User: The target is a CYTH domain-containing protein from Prevotella: MLKIKNNDYAFLKGIECRFWQVEENLYRLQTSFKEGLLGIGFKRYENSKTNEFLSDKVFITLSAEQIQSAFRRENYCNYQAGKYYLENIILEKNEIILSPELETKKKLGLHLYDDRRIHLPYDSFVNEVTDVWEERTPIEGFKFDVEPIVYLKKDGVWLVEL

The starting design is a 65-residue minibinder: DLERAVAEVREQFGIKELPKEFWEQYGKQIKKFAKENADKPRRERRRAARELLMRLVARFLRENQ

Computed backbone of the complex, before any changes:
């Protein structure tokens, strides 16, 4: 099943992490456990009350100057009348949720604040959508060192494993 | 929309469920946030909700260590 990676990401020593701001000039980077991460300063989440809520992720908290680079990642496809944002997949219903971008809303005659979303059967999405891609954009205050567009499906051909 | 943001954040942390104690501690803050952002486009509301939830879950896990 396609993994939709929207949100902000950062690199630290070549390691791609989800990241978010926790305070002014203080950011948390988070990723799955890997051998050696603890040795460079990553920590595990620990819940001293119970072990039930322990996360399998590791994190490190850094200032912007300590972070290699960062970017915002957003996933899109072409569908009826134009470009759609890929919001998420609902596993229980085997559906993917699409929302039209501004130009697509204009072509459809929709109001700017129309919040309509398309619930598409996942198999219909996989088979019928011709192009699926990630757009990566800069985040102010960080180096931008990734490809701005990366295709996941192009001209009807999947370029990643489903 | 809040449900989807919660589900996404649970996946990011590898957690099946957010316990009652989390909602007791942060539920009012989350409701206030939703009210303050009600007039924004849905995509912005969802992104902002995810960012808030990432911070609150991380704090909950660390503060209860």
């Amino acid at each position: 099943m396609l993994k939709i990676k929207n949100n902000d990401y950062a690199f630290l020593k070549g390691i791609e992490c989800r990241f978010w701001q926790v305070e002014e000039n203080l950011y948390r980077l988070q990723t799955s456990f890997k051998e050696g991460l603890l040795g460079i300063g990553f920590k595990r989440y620990e819940n001293s009350k119970t072990n039930e809520f322990l996360s399998d992720k590791v994190f490190i908290t850094l200032s912007a100057e300590q972070i290699q680079s960062a970017f915002r990642r957003e996933n899109y496809c072409n569908y009826q009348a134009g470009k759609y944002y890929l919001e998420n997949i609902i596993l229980e219903k085997n559906e993917i949720i699409l929302s039209p971008e501004l130009e697509t809303k204009k072509k459809l005659g929709l109001h700017l604040y129309d919040d309509r979303r398309i619930h598409l059967p996942y198999d219909s999405f996989v088979n019928e959508v011709t192009d699926v891609w990630e757009e990566r954009t800069p985040i102010e205050g960080f180096k931008f060192d990734v490809e701005p567009i990366v295709y996941l499906k192009k001209d009807g051909v999947w370029l990643v494993e489903l | 929309d809040l449900e989807r943001a919660v589900a996404e954040v649970r996946e990011q942390f590898g957690i099946k469920e957010l316990p009652k104690e989390f909602w007791e501690q942060y539920g009012k803050q989350i409701k206030k946030f939703a009210k303050e952002n009600a007039d924004k486009p849905r995509r912005e509301r969802r992104r902002a909700a995810r960012e808030l939830l990432m911070r609150l879950v991380a704090r909950f896990l660390r503060e209860n260590q």

How does it sit?

Reply: Every structure and binding outcome here is computed, not measured. The binder engages mainly through helices 1 and 3. Its F13 rests against the target's W20, Q30 and Y45, and its M54 also meets W20. Arginines on helix 3 pair with the target's D8, E74, E87, E101 and D115. Throughout, substituted residues are the binder's and their contact partners are the target's.

User: In helix 1, R4 pairs with E87 but sits near R117; in helix 3, R55 grazes W20, Q21 and V22. Do R4→E and R55→I loosen the binder's hold?

Reply: No, the predicted hold becomes firmer, making this the running best. E4 pairs with R117, though it lies near the like-charged E87, and I55 still only grazes the target. Neither substitution can be credited alone.

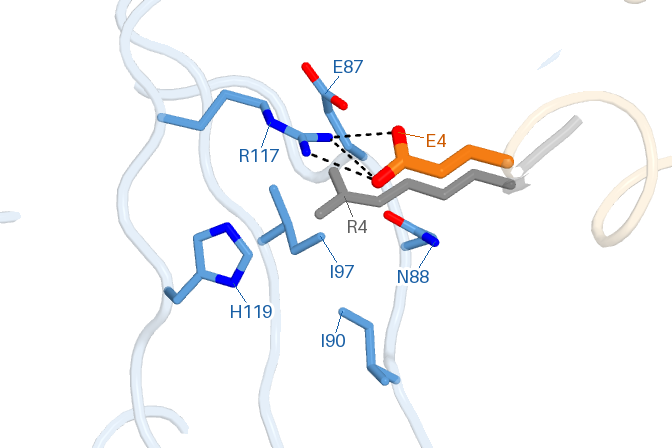
R4→E near target E87 and R117, with the old side chain gray, the new one orange and target residues blue. These views use one predicted model apiece and draw its polar contacts as dashes; only those that persist from model to model count as bonds in the text.

User: Q12 in helix 1 hydrogen-bonds to R18 and Q30, loop residue D39 has no steady partner, and R43 in helix 3 meets E74, E101 and Y85. How do Q12→D, D39→G and R43→K look?

Reply: Unremarkable, with predicted binding about unchanged, so the running best stays. D12 forms a salt bridge with R18, while K43 keeps arginine's partners and adds a hydrogen bond to Y76. These may be roughly equivalent polar interactions.

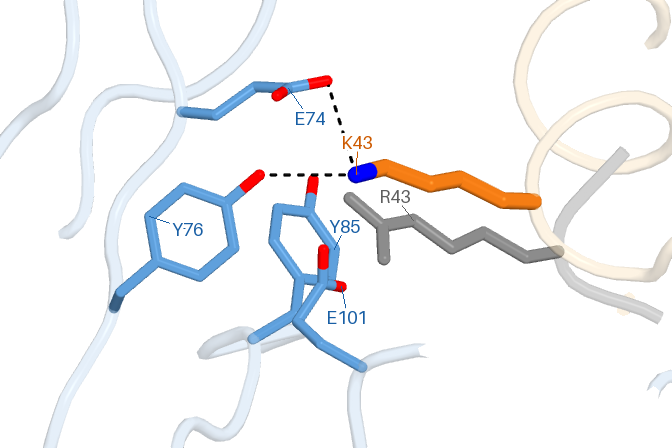
R43→K among target E74, Y76, Y85 and E101.

User: E4 pairs with R117, F13 nestles against W20, Q30 and Y45, and N64, ending helix 3, brushes N47 and S48. Do E4→R, F13→K and N64→D cost us anything?

Reply: Yes, much predicted binding is lost, and they are dropped. No reliable pose emerges, so new contacts are unknown. Putting a charge in place of a well-packed ring is a plausible cause.

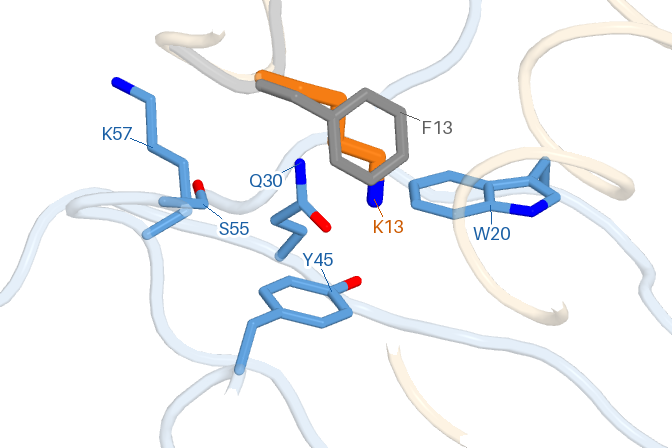
F13→K laid onto the earlier pose, near target W20, Q30 and Y45.

User: On helix 3, R46 pairs with E87 near R117, A58 touches W20 and R28, and R62 touches F59 near the target's R28 and K43. True or false: R46→A, A58→I and R62→E change binding very little.

Reply: False; predicted binding improves, and all three carry forward. A46 has no steady contact, I58 keeps alanine's partners, and E62 pairs with R28. Less repulsion between positive charges probably helps.

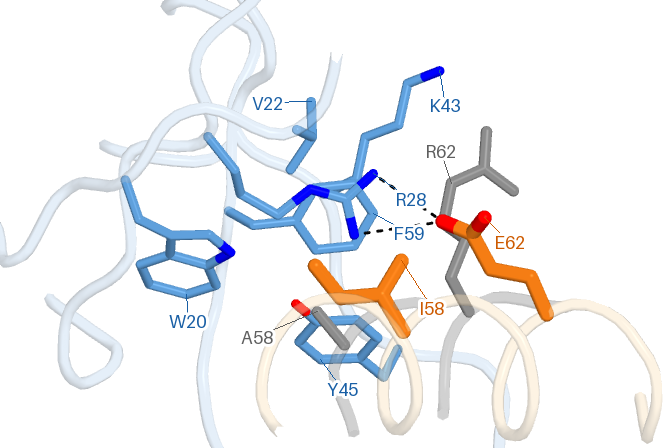
A58→I and R62→E near target W20, R28 and K43.

User: Loop residue G14 skims the stretch from L54 to K57, E51 on helix 3 lies near D8, and E62 pairs with R28. With G14→S, E51→L and E62→F, should we expect improvement?

Reply: No, expect a steep decline; the running best stands. S14 hydrogen-bonds to D56, L51 touches W20, and F62 meets Y45 and F53. Losing the R28 salt bridge and the binder loop's packing against target F53 and S55 may outweigh these gains.

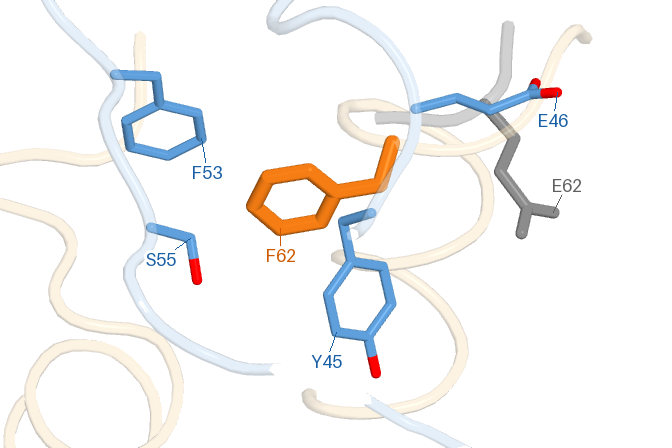
E62→F near target Y45 and F53, with the old binder laid onto the new pose.

User: F13 contacts W20, Q30, Y45 and S55; on helix 3, R50 hydrogen-bonds to N7 and F60 touches F53. Do F13→W, R50→M and F60→Y weaken the hold?

Reply: No, the predicted hold is essentially unaffected, and they are not kept. W13 meets W20, Q30, Y45 and F53, M50 lies against N7, and Y60 retains F53. The replacement rings seem to do similar work.

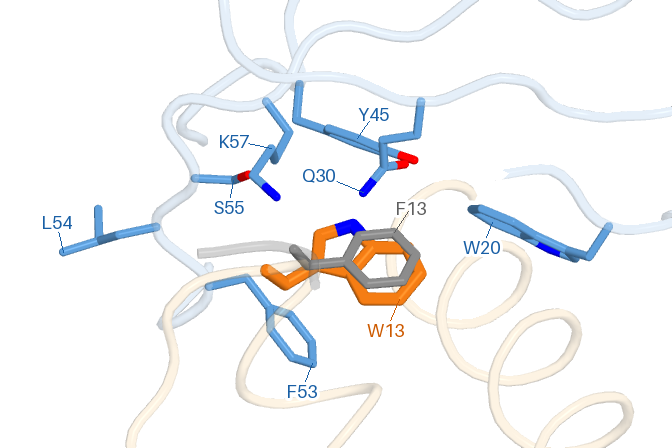
F13→W beside target W20, Q30, Y45 and F53.

User: G14 only skims the target around S55, while E62 pairs with R28. How do G14→Q and E62→R look?

Reply: Poor; predicted binding deteriorates sharply, and both are discarded. There is no dependable pose to interpret. Arginine might repel R28, and replacing glycine might restrict the loop in this design.

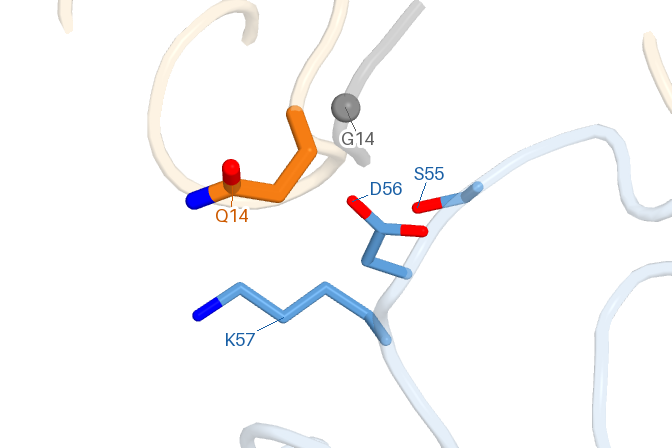
G14→Q near target S55, D56 and K57.

User: Q12 touches R18 and Q30, R50 hydrogen-bonds to N7, and E51 sits near D8. Do Q12→S, R50→Y and E51→N cost any binding?

Reply: Yes, the predicted loss is large, so the running best stays. S12 keeps only the backbone bond to Q30, Y50 leans on R18, and N51 grazes W20. Binder F13 loses its packing against W20 and Q30, which may explain the decline.

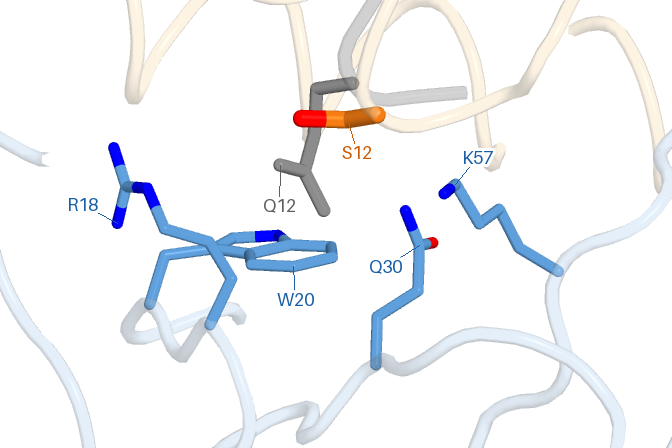
Q12→S near target R18, W20 and Q30.

User: Loop residue E17 brushes E52 and F53, R47 on helix 3 sits near R72, and N64 hydrogen-bonds to K49. True or false: E17→Y, R47→W and N64→H change binding very little.

Reply: False; modelled binding deteriorates greatly, and none is kept. Y17 hydrogen-bonds to E52, W47 rests against N7 and R72, and H64 bonds to K49 through its backbone. These contacts do not explain the drop.

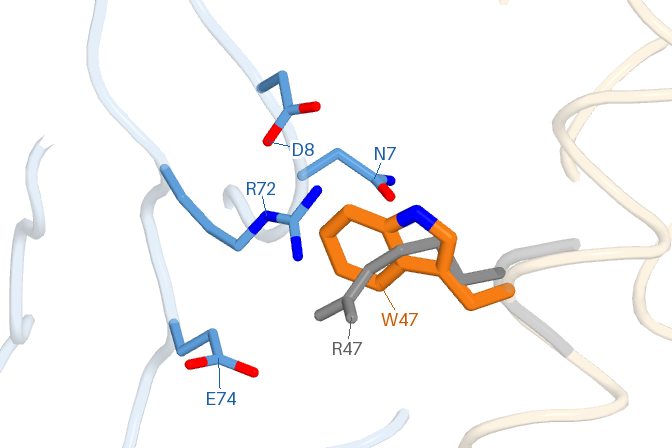
R47→W near target N7, D8, R72 and E74.

User: Q12 touches R18 and Q30, R43 meets Y85 and E101, and I58 touches W20 and R28. Should we expect Q12→D, R43→K and I58→A to improve the binder?

Reply: Yes, improvement is expected, giving a new running best. D12 pairs with R18, K43 adds bonds to E74 and Y76, and A58 touches only R28. Charge pairing may help, but D12 and K43 brought no gain in an earlier trial, so A58 or the surrounding sequence probably matters.

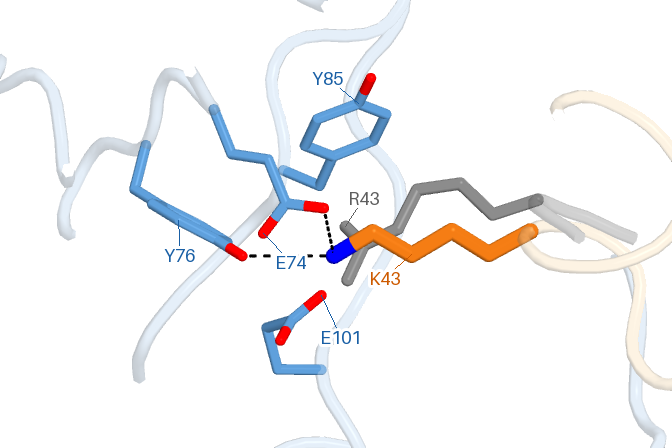
R43→K beside target E74, Y76, Y85 and E101.

User: D12 pairs with R18, M54 on helix 3 touches R18 and W20, and I55 grazes W20 and Q21. Do D12→Q, M54→L and I55→R reduce the hold?

Reply: Yes, the predicted hold is reduced, and they are set aside. Q12 touches R18 without a salt bridge, L54 keeps only W20, and R55 meets V22. Weaker engagement of R18 is a likely reason.

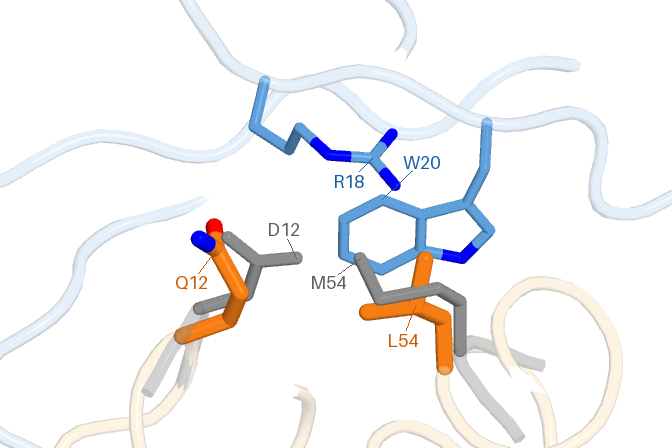
D12→Q and M54→L beside target R18 and W20.

User: F13 rests against W20, Q30 and Y45, R50 bonds to N7, and the terminal Q65 has no steady partner. How do F13→E, R50→I and Q65→A look?

Reply: Poor; predicted binding falls steeply, leaving the running best unchanged. E13 hydrogen-bonds to Q30 but loses the ring's packing, I50 hardly reaches N7, and A65 contacts E46 and S48. A charge probably suits the aromatic patch poorly, though binder R47 also loses its salt bridge to D8.

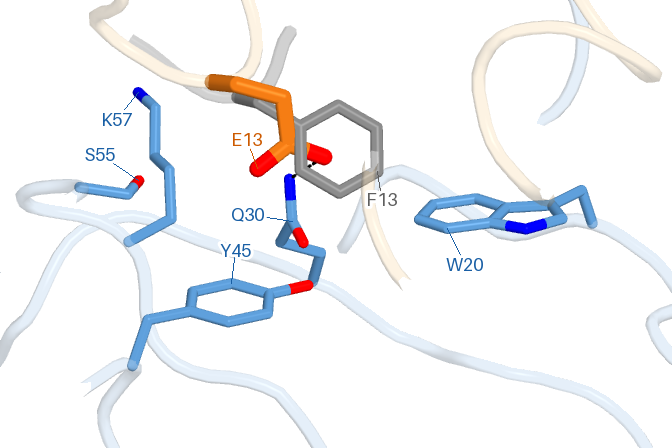
F13→E near target W20, Q30 and Y45.

User: G14 skims the target around S55, M54 touches R18 and W20, and E62 meets R28 and Y45. Do G14→Q, M54→H and E62→R cost us anything?

Reply: No, they gain predicted binding and carry forward. The pose shifts: Q14 lies against Y45 and K57 and hydrogen-bonds to S55, H54 touches W20, and R62 pairs with E23. Binder F13 trades Q30 and Y45 for V22 and R28. Q14 and R62 fared badly before, so H54, the intervening substitutions, or both may enable this arrangement.

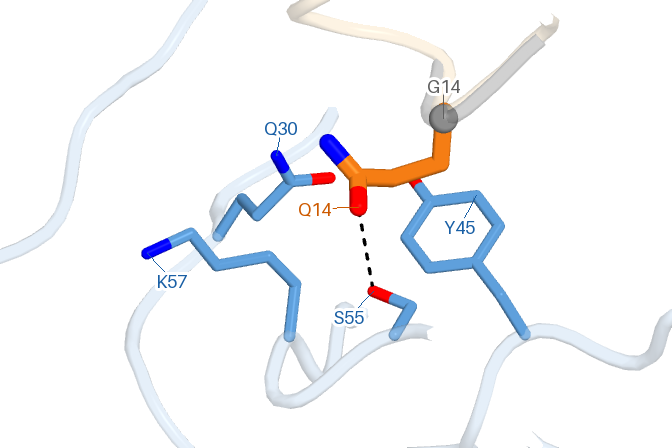
G14→Q near target Y45, S55 and K57, with the old binder laid onto the new pose.

User: A34 and E36 on helix 2 have no steady partners, and D39 brushes Y113. True or false: A34→V, E36→A and D39→G change binding very little.

Reply: True, as predicted; the running best stays. V34 and A36 remain off the interface and G39 still brushes Y113, so there is probably little to gain or lose.

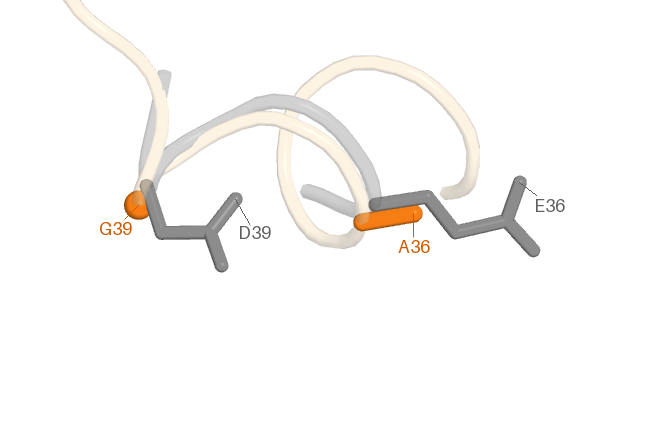
D39→G and E36→A, with no target residue close enough to draw.

User: D12 pairs with R18 and touches W20, R50 grazes N7, and I55 rests on Q21 and V22. If we introduced D12→Q, R50→K and I55→R, should we expect improvement?

Reply: No, expect a large decline, so none is adopted. Q12 loses the salt bridge and W20, while K50 and R55 keep their predecessors' partners. The pose shifts, separating binder F13 from V22 and R28, and binder Q14 from Y45. The salt bridge may anchor the pose, but both trials removing it also include I55→R.

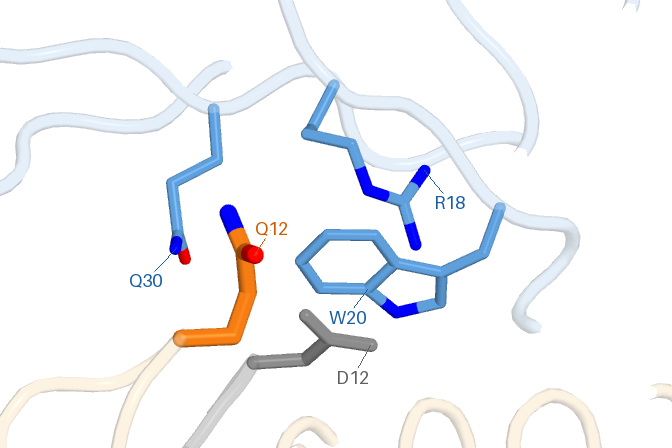
D12→Q near target R18, W20 and Q30.

User: Q14 contacts Y45, S55 and K57, loop residue K16 has no steady partner, and K43 engages E74, E101, Y76 and Y85. Do Q14→W, K16→S and K43→Y loosen the hold?

Reply: Yes, the predicted hold is greatly reduced, and they are dropped. W14 touches Y45, L54 and S55 without the hydrogen bond, S16 has no steady contact, and Y43 keeps only Y85. The lost salt bridges and hydrogen bonds are the likely cost.

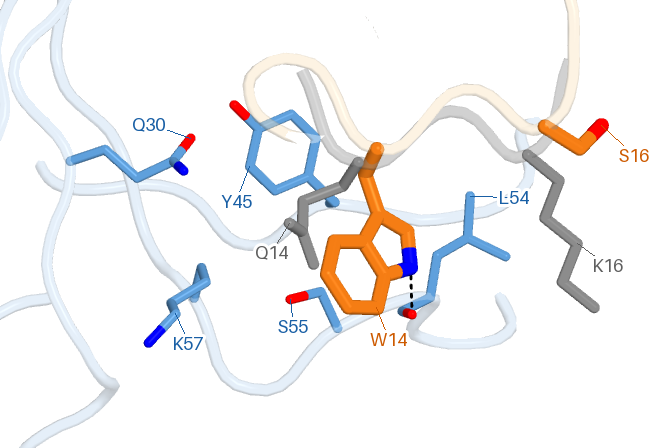
Q14→W and K16→S, with target Y45, L54, S55 and K57.

User: Which design is best overall, and what does this target want?

Reply: The best comes from the trial combining G14→Q, M54→H and E62→R, and is predicted to bind far better than the start: DLEEAVAEVREDFQIKELPKEFWEQYGKQIKKFAKENADKPRKERARAARELLHILVARFLRENQ

Its net substitutions are R4→E, Q12→D, G14→Q, R43→K, R46→A, M54→H and R55→I.

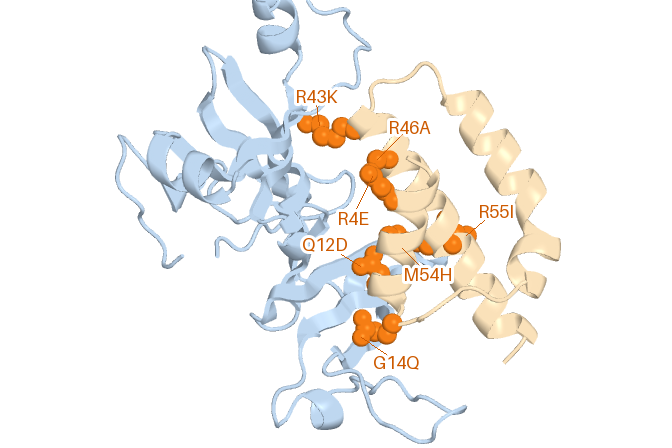
The whole final complex, target pale blue and binder pale orange, with side chains that differ from the start as orange spheres.

The predictions favor an aromatic ring at binder position 13, joined by H54, I55 and A58 over the target strand from W20 to V22. Around this patch they favor complementary charges: acids at binder positions 4 and 12 for target R117 and R18, and a positive side chain at 43 for target E74 and E101. Binder Q14 and R62 suit target S55 and E23 in the shifted pose, whereas the earlier pose accommodates an acid at 62 facing target R28.

They argue against a charge at binder position 13, removing the charge at 43, or trading salt bridges for bulky rings. Because the substitutions come in groups, each of these preferences remains an inference.